Biochemist: Which surface of the target does this binder cover? The target is a four helix bundle protein from Cytophaga, and the binder is a nanobody.

Structural biologist: It covers a patch formed by two helical stretches, one near the start of the chain and one much further along, plus the loop residues that open the chain. The patch mixes greasy and aromatic side chains with a few charged and polar ones. Everything here, poses and outcomes alike, is computed; no assay has tested it.

Biochemist: Here are the starting sequences, numbered straight along each chain rather than by an antibody scheme.

Target: MTYELLSNRTFELSNRIMDLYGVLLKNNEMELSARLLKYGLSIRKHAETAWASTTHMDFTEAISTASEMSVQTRYWLKLIQMKHPLSTECDTCVELLNNVINMLNYIISHNEQYHFQLQYQSN

Starting nanobody: DVQLVESGGGLVHPGGSLRLSCAASGRTFSINSMGWFRQAPGKDREFVAAIQLLPGKTYYADSVQGRFTISRDNDKNSVYLQMNSLKPEDTAVYYCAASKRFDVSRNPSSYDYWGRGTQVTVSS

Co-folded model of the target and the binder:
């Protein structure tokens, strides 16, 4: 299983979210920055939980939760983008997040392949 | 905003081996599959091999199955093509390609990014 790609990309996303958070604080955007941090940093946490899971149910729940946090993060990034349309930090976050959402959707659609690899071998 | 650079091409005798490398740089987080295509003089660009970066599954053209192996670095956006038991008909310019799509395609039009190519010549 190649969870390293998801781990690497959620790590990079978390770093760019921290960069944007700092910019928002400098611009006195207290609510937007708090919301961004709350949802944005939860994505990697739940992706890591999925990687550590030992059951299909726990894996599925963790991936679904990471996906939910990704959708919430996108909502707040779009509000930030509307208010700060020239922010390259926000644009970078949106681009990375869209890739992470696509990865999570792909994993959800192929869930049995990612968690039950040994079951394929037992044909 | 993604650049692909191939290396490792050259001249080799029939039965020999070469290892091609493709390094991706720039906004590489958008790449979800990578592959190799080749083009001989006077022919269309043809599919050689591809890899889905997630989950890591590999695909090969029938003409290279069992002789060529595509692989990637775990920590880098680089792919390799190990070419063994090379034949004169493998002579071509080999191109690295990358796609935003997760699923691989044998169709060159499905790939978003291309390298400049590296020449592989198999001759006595």
């Amino acid at each position: 299983m190649t969870y390293e790609l998801l781990s690497n990309r959620t790590f990079e996303l978390s770093n760019r979210i921290m960069d944007l958070y700092g910019v928002l604080l400098k611009n006195n955007e207290m609510e937007l920055s708090a919301r961004l941090l709350k949802y944005g940093l939860s994505i990697r946490k739940h992706a890591e939980t999925a990687w550590a899971s030992t059951t299909h149910m726990d894996f599925t729940e963790a991936i679904s939760t990471a996906s939910e946090m990704s959708v919430q993060t996108r909502y707040w990034l779009k509000l930030i983008q509307m208010k700060h349309p020239l922010s390259t930090e926000c644009d970078t976050c949106v681009e990375l997040l869209n890739n992470v959402i696509n990865m999570l959707n792909y994993i959800i659609s192929h869930n049995e392949q990612y968690h039950f690899q040994l079951q394929y071998q037992s044909n | 905003d993604v650049q692909l650079v191939e290396s490792g091409g050259g001249l080799v005798h029939p039965g020999g081996s070469l290892r091609l490398s493709c390094a991706a740089s720039g906004r590489t987080f958008s790449i979800n599959s990578m592959g190799w295509f080749r083009q001989a003089p006077g022919k269309d660009r043809e599919f050689v091999a591809a890899i889905q970066l997630l989950p890591g599954k590999t695909y090969y053209a029938d003409s290279v199955q069992g002789r060529f192996t595509i692989s990637r670095d775990n920590d880098k956006n680089s792919v390799y093509l190990q070419m063994n038991s090379l034949k004169p008909e493998d002579t071509a310019v080999y191109y690295c390609a990358a796609s935003k799509r997760f699923d691989v395609s044998r169709n060159p039009s499905s790939y978003d990014y291309w390298g400049r190519g590296t020449q592989v010549t198999v001759s006595s």

Biochemist: First step: R27Y+F102L+D103V. In CDR1, R27 forms a salt bridge with target E95. In CDR3, F102 packs against target N102, M103 and Y106, while D103 only grazes Y106. Tell me if this trio is predicted to compromise binding.

Structural biologist: Yes, severely. The model finds no reliable pose, so the new contacts can't be read. Losing a charge pair and an aromatic ring together may be the reason, but the step can't separate them. The incumbent stays.

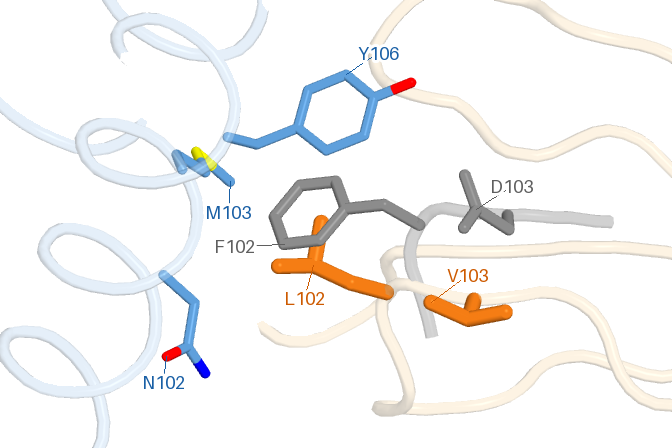
Close-up of F102L and D103V on the binder, old side chains gray and new ones orange, with target N102, M103 and Y106 in blue. These views use one predicted model apiece and draw its polar contacts as dashes; the text follows the consensus of the predictions, so the two can differ.

Biochemist: Next, Q52Y+F102M. Q52, in CDR2, hydrogen-bonds to target Y106, and F102 packs as before. I'm worried this pair might wreck binding. Should I be?

Structural biologist: Yes, binding is predicted to be far worse, again without a trustworthy pose. Methionine is greasy but not aromatic, which may suit Y106 less well. The part played by Q52Y is unknown.

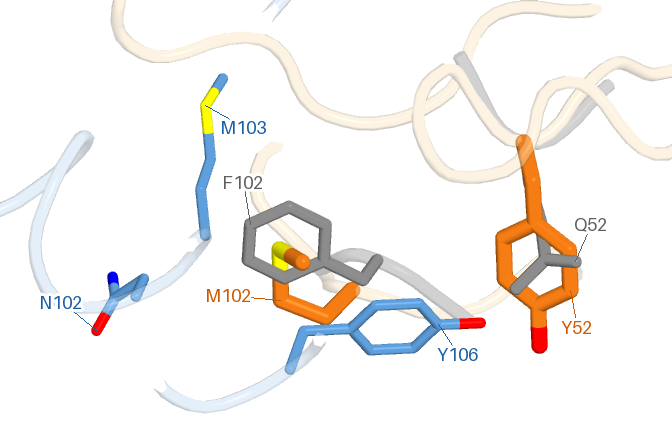
Close-up of Q52Y and F102M on the binder, with target N102, M103 and Y106.

Biochemist: Now T28E+L54R+P55K. T28's backbone hydrogen-bonds to target R9. In CDR2, L54 packs on T2, I107 and Y114, and P55 packs on Y114 with a backbone hydrogen bond to T2. Where does this variant land relative to the incumbent?

Structural biologist: Far below it, by prediction, with no dependable pose. L54R and P55K put positive charges where the target offers mostly greasy and aromatic surface, a likely problem. An acid at 28, near R9, doesn't rescue the set.

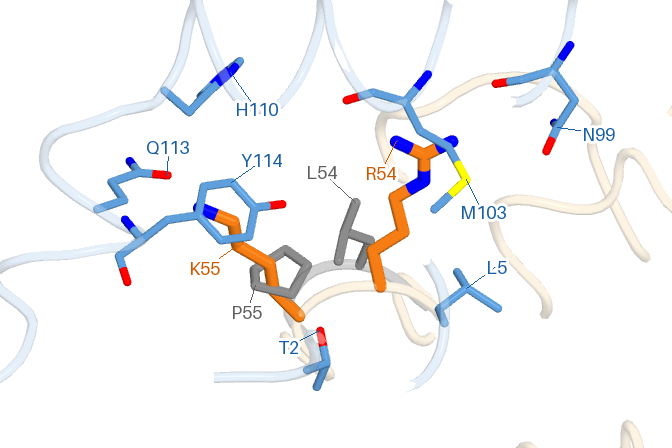
Close-up of L54R and P55K, laid onto the earlier design's pose, with target T2, L5, N99, M103, H110, Q113 and Y114.

Biochemist: Then N32T+P55H. N32, in CDR1, hydrogen-bonds to target R9, and P55 sits against Y114 and T2. What's the predicted binding outcome?

Structural biologist: A reduction, though not among the largest. The pose is too uncertain to show new contacts. Threonine may not replace asparagine's bond to R9, but histidine at 55 could equally be at fault.

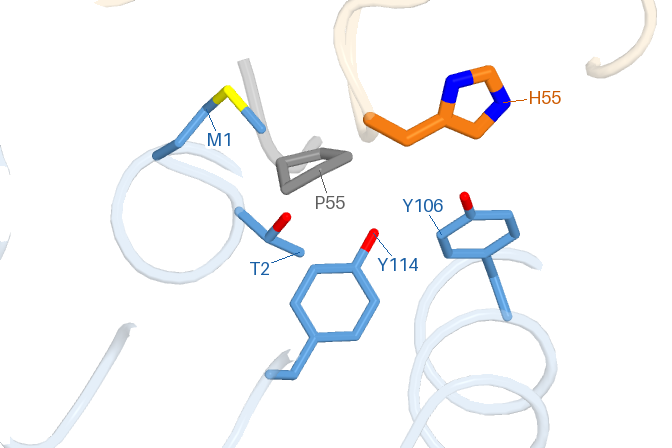
Close-up of P55H on the binder, with target M1, T2, Y106 and Y114.

Biochemist: R27Y by itself now, replacing the arginine that pairs with target E95. Tell me if it's predicted to compromise binding.

Structural biologist: Yes, it's worse, and this time one mutation accounts for it. No firm pose emerges, but tyrosine carries no positive charge to pair with E95, which probably costs something in this background.

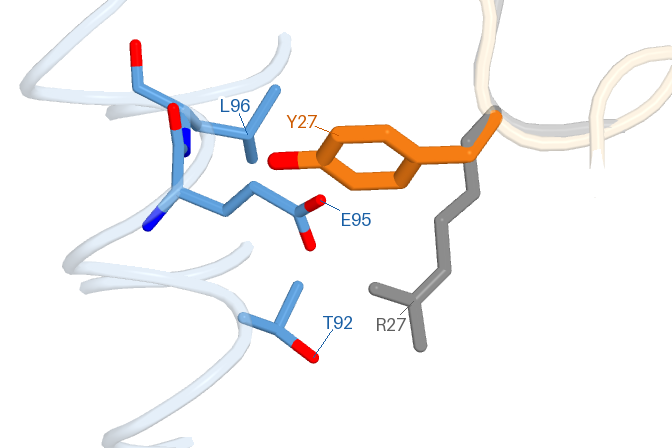
Close-up of R27Y, laid onto the earlier design's pose, with target T92, E95 and L96.

Biochemist: Next is F29L+P55S+G56Y. F29, in CDR1, packs on target E95 and L96, and its backbone bonds to R9 and N99. P55 still covers Y114, and G56 just brushes T2. I'm worried this might wreck binding. Should I be?

Structural biologist: Yes, the prediction is far worse, with no pose to rely on. Leucine and serine offer less surface than phenylalanine and proline, so lost packing is plausible. The three mutations can't be told apart.

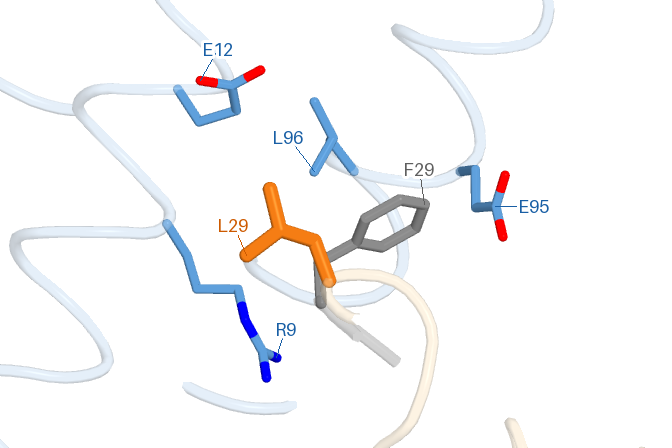
Close-up of F29L on the binder, with target R9, E12, E95 and L96.

Biochemist: P55F alone. The proline has its packing on target Y114 and its backbone bond to T2. Where does the variant land relative to the incumbent?

Structural biologist: Far above it, by prediction, so P55F is carried forward. F55 packs on Y106, I107 and Y114. The T2 backbone bond goes, as does Q52's bond to Y106, while L54 shifts onto L5 and M103 and keeps I107. A large aromatic ring probably suits this greasy, aromatic pocket.

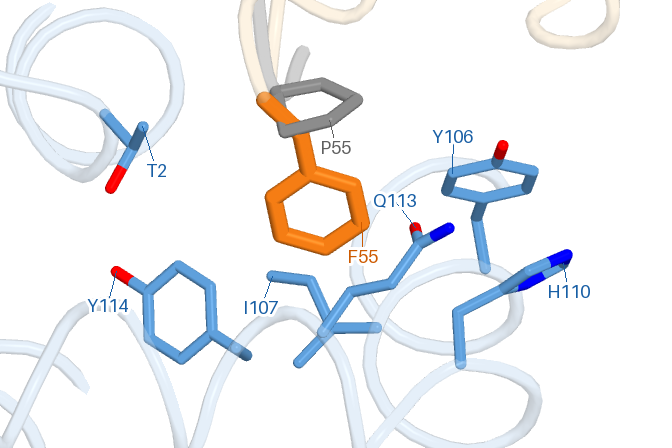
Close-up of P55F on the binder, with target T2, Y106, I107, H110, Q113 and Y114.

Biochemist: On that new incumbent, N32H+L53Y+F55L. N32 bonds to target R9, L53 hardly meets L5, and F55 packs as you describe. What's the predicted outcome?

Structural biologist: A large reduction, with no clear pose. Leucine keeps the grease at 55 but loses the ring, a possible cause. The changes at 32 and 53 may contribute too.

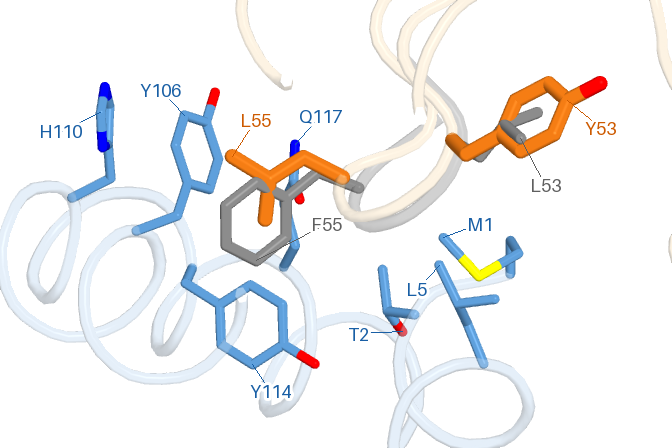
Close-up of L53Y and F55L on the binder, with target M1, T2, L5, Y106, H110, Y114 and Q117.

Biochemist: F29W+L53V next. F29 packs on target E95 and L96 and keeps its backbone bond to R9; L53 still does little. Tell me if this is predicted to compromise binding.

Structural biologist: Yes, by a wide margin. Yet W29 keeps those contacts and adds N99, and V53 touches little more than L53 did. T28's backbone bond to R9 disappears, along with N74's packing on E4 and L5. Tryptophan's bulk may disturb the neighbours, but the contacts don't fully explain so large a drop.

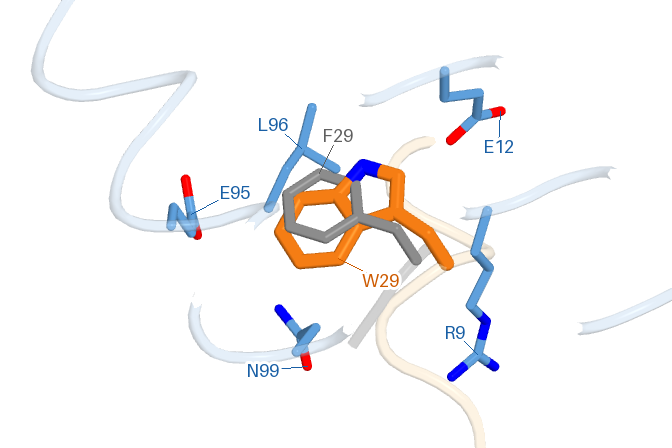
Close-up of F29W on the binder, with target R9, E12, E95, L96 and N99.

Biochemist: I31V, then. I31 meets target R9 through a backbone hydrogen bond. I'm worried it might wreck binding. Should I be?

Structural biologist: No, predicted binding is about the same. V31 keeps the backbone bond, which fits a small trim to a side chain that isn't making the contact. With no gain, the incumbent keeps I31.

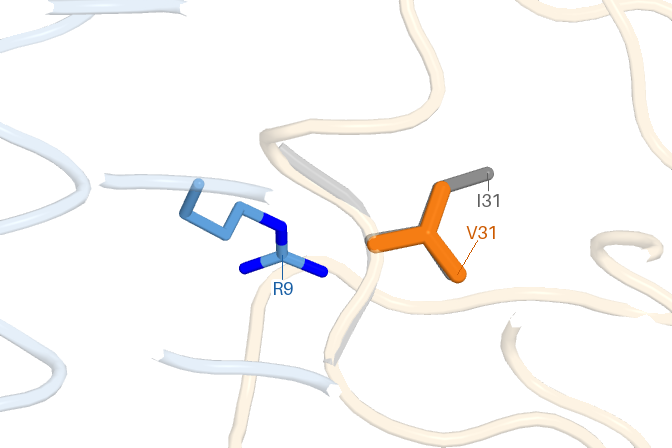
Close-up of I31V on the binder, with target R9.

Biochemist: R27K+Q52K+L54F. R27 pairs with target E95, Q52 now scarcely meets Y106, and L54 packs on L5, M103 and I107. Where does this land relative to the incumbent?

Structural biologist: Far below it, by prediction, and without a usable pose. K27 keeps the positive charge, so charge alone doesn't save the variant. Phenylalanine may be too big for leucine's place at 54, though that isn't isolated.

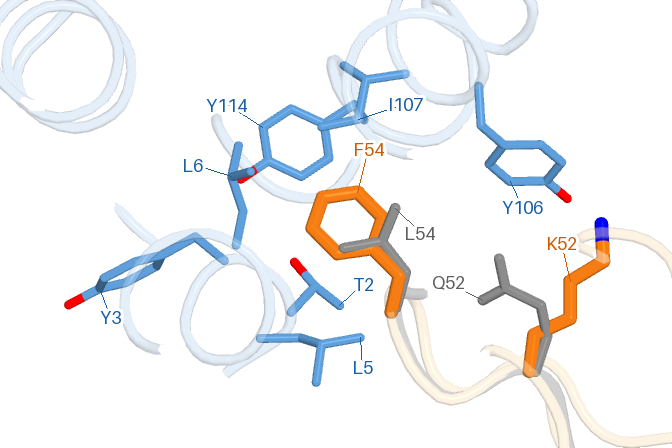
Close-up of Q52K and L54F, laid onto the earlier design's pose, with target T2, Y3, L5, L6, Y106, I107 and Y114.

Biochemist: F55R+F102L. F55 packs on target Y106, I107 and Y114; F102 packs on N102, M103 and Y106. What's the predicted outcome?

Structural biologist: A large reduction. Here the pose is readable: R55 holds only Y106, and L102 loses M103. Q52 regains its bond to Y106, but D103 loses one there. Swapping two aromatic rings for a charge and a smaller side chain likely costs packing.

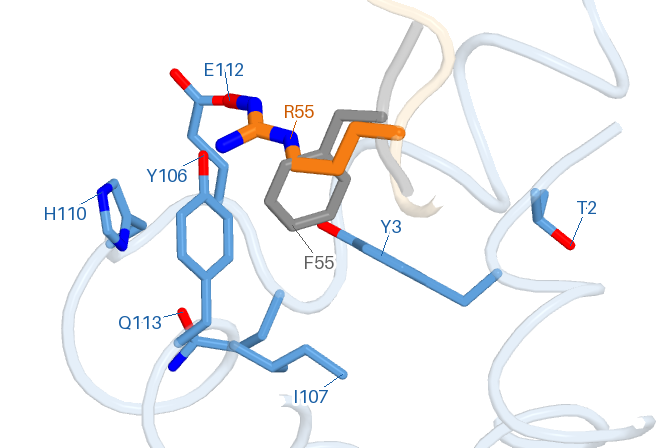
Close-up of F55R on the binder, with target T2, Y3, Y106, I107, H110, E112 and Q113.

Biochemist: F29I+L54S. F29 covers target E95 and L96, and L54 covers L5, M103 and I107. Tell me if this pair is predicted to compromise binding.

Structural biologist: Yes, it's far worse, with no settled pose. Serine is small and polar, a poor match for L54's greasy partners, and isoleucine removes the ring at 29. Either could be responsible.

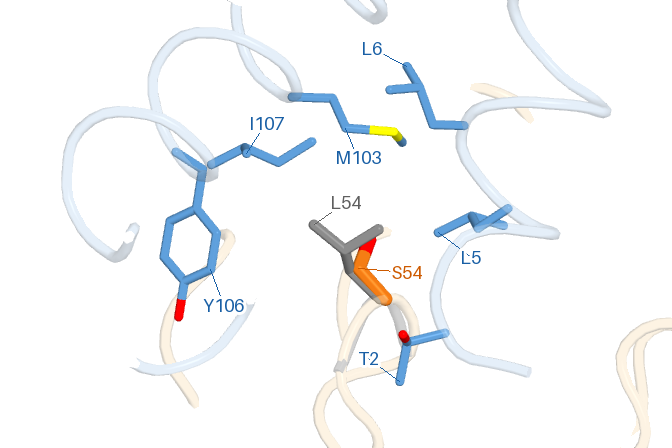
Close-up of L54S, laid onto the earlier design's pose, with target T2, L5, L6, M103, Y106 and I107.

Biochemist: Now F29Y+K57P+F102W. F29 and F102 have the packing we've covered, while K57, in CDR2, has no steady target contact. I'm worried this might wreck binding. Should I be?

Structural biologist: No, binding is predicted to improve, and all three mutations carry forward. Y29 keeps its packing, adds R9 and N99, and hydrogen-bonds to E95. P57 reaches Y114. W102 packs on L5, M103 and Y106 and hydrogen-bonds to target N102. Aromatic rings that can also hydrogen-bond seem to suit this mixed surface, though the gain can't be assigned to one mutation.

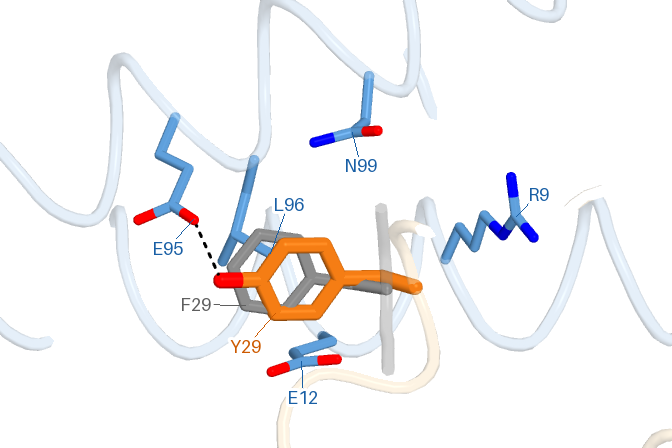
Close-up of F29Y on the binder, with target R9, E12, E95, L96 and N99.

Biochemist: R27L+G56M on that design. R27 still has its salt bridge with target E95, and G56 has no steady contact. Where does the variant land relative to the incumbent?

Structural biologist: Below it, by prediction. Neither L27 nor M56 makes a steady contact, and Y29 loses its packing on R9. Leucine can't pair with E95's charge, the likeliest cost, though G56M isn't ruled out.

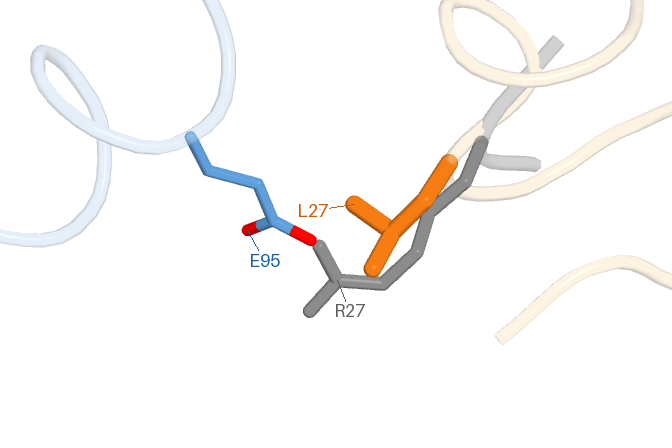
Close-up of R27L on the binder, with target E95.

Biochemist: R27Y again, now with Q52N. R27 pairs with target E95, and Q52 hydrogen-bonds to Y106. What's the predicted outcome this time?

Structural biologist: An improvement, so both carry forward. Y27 packs on E95 and L96 and hydrogen-bonds to N99, while N52 keeps the bond to Y106. Y29 gives up E95 and N99 but reaches E12. Y27's new contacts may repay the lost salt bridge now that its surroundings differ, but Q52N's share is unknown.

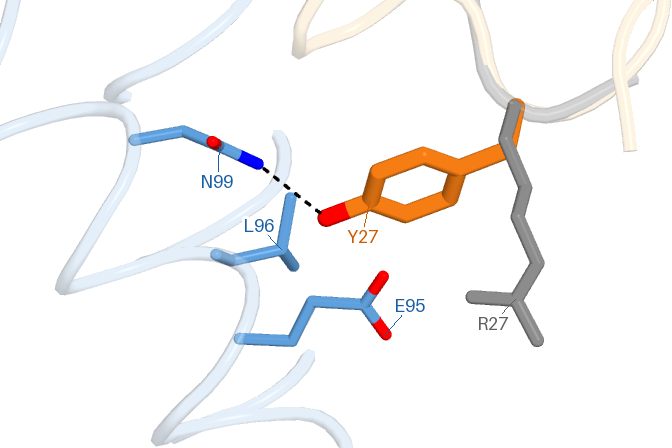
Close-up of R27Y on the binder, with target E95, L96 and N99.

Biochemist: Y29W alone. Y29 packs on target R9, E12 and L96, with its backbone bonded to R9. Tell me if it's predicted to compromise binding.

Structural biologist: Yes, badly. W29 keeps the backbone bond and swaps E12 for E95 and N99, but Y27 loses its bond to N99, and L54 and F55 both leave M1. The larger side chain may be crowding its neighbours.

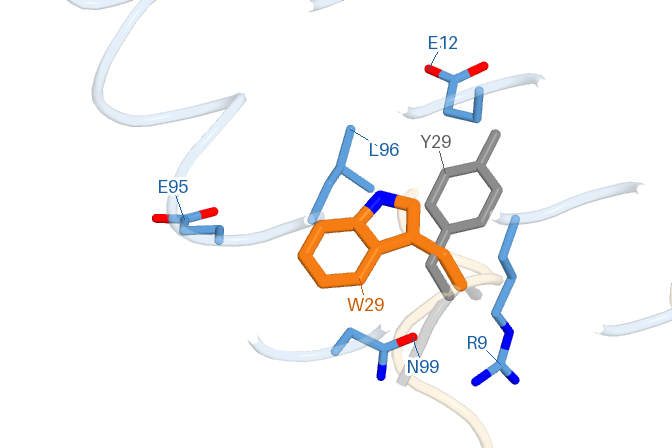
Close-up of Y29W on the binder, with target R9, E12, E95, L96 and N99.

Biochemist: Y27R+N52Q+F55P, which returns three positions to their starting residues. Y27 touches target E95, L96 and N99, N52 bonds to Y106, and F55 packs on M1, Y106, I107, H110 and Y114. I'm worried this might wreck binding. Should I be?

Structural biologist: Yes, it's predicted to be far worse, with no confident placement. Losing F55's broad aromatic packing is a reasonable suspect, but the three reversions aren't separated.

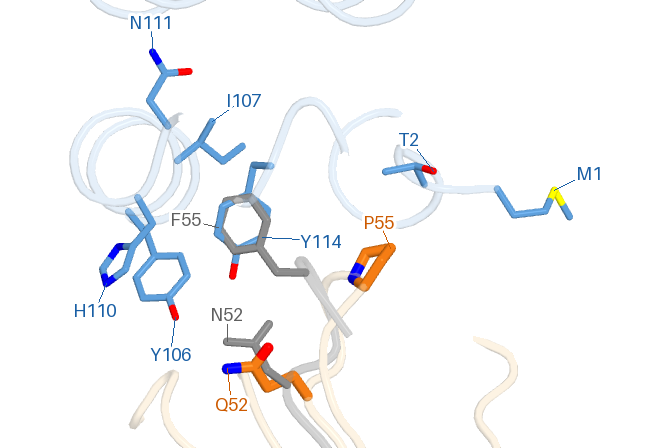
Close-up of N52Q and F55P on the binder, with target M1, T2, Y106, I107, H110, N111 and Y114.

Biochemist: So which design stands as the overall best?

Structural biologist: The one reached with R27Y+Q52N, which also carries P55F, F29Y, K57P and F102W. It's predicted to be far better than the start.

Best design: DVQLVESGGGLVHPGGSLRLSCAASGYTYSINSMGWFRQAPGKDREFVAAINLLFGPTYYADSVQGRFTISRDNDKNSVYLQMNSLKPEDTAVYYCAASKRWDVSRNPSSYDYWGRGTQVTVSS

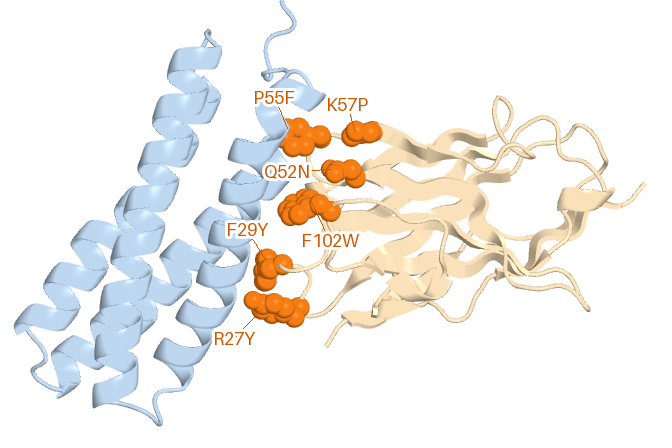
The whole final complex, target pale blue and binder pale orange, with side chains that differ from the start as orange spheres.

Biochemist: What does this target want from a binder, then?

Structural biologist: The predictions most clearly favor phenylalanine at 55, against target Y106, I107 and Y114. P55F is a large gain alone, and every other residue tried there falls, though always alongside other mutations. Position 54 favors leucine, medium-sized and greasy; arginine, serine and phenylalanine all fall, again in combinations. Position 102 seems to want a big aromatic to meet M103 and Y106, with tryptophan in the best design and leucine and methionine in losing sets.

Biochemist: And on the CDR1 side?

Structural biologist: Tyrosine at 29 is favored, and tryptophan is best avoided: alone, it costs a lot. Position 27 depends on context. Arginine pairs with E95 and beats tyrosine in the starting design, yet tyrosine sits in the best one. Position 31 works through its backbone and tolerates valine. Asparagine suits 32, where it bonds to R9, and 52, where it bonds to Y106, but neither preference is isolated. Above all, the predictions advise against putting charge or small polar groups into the greasy patch under 54 and 55.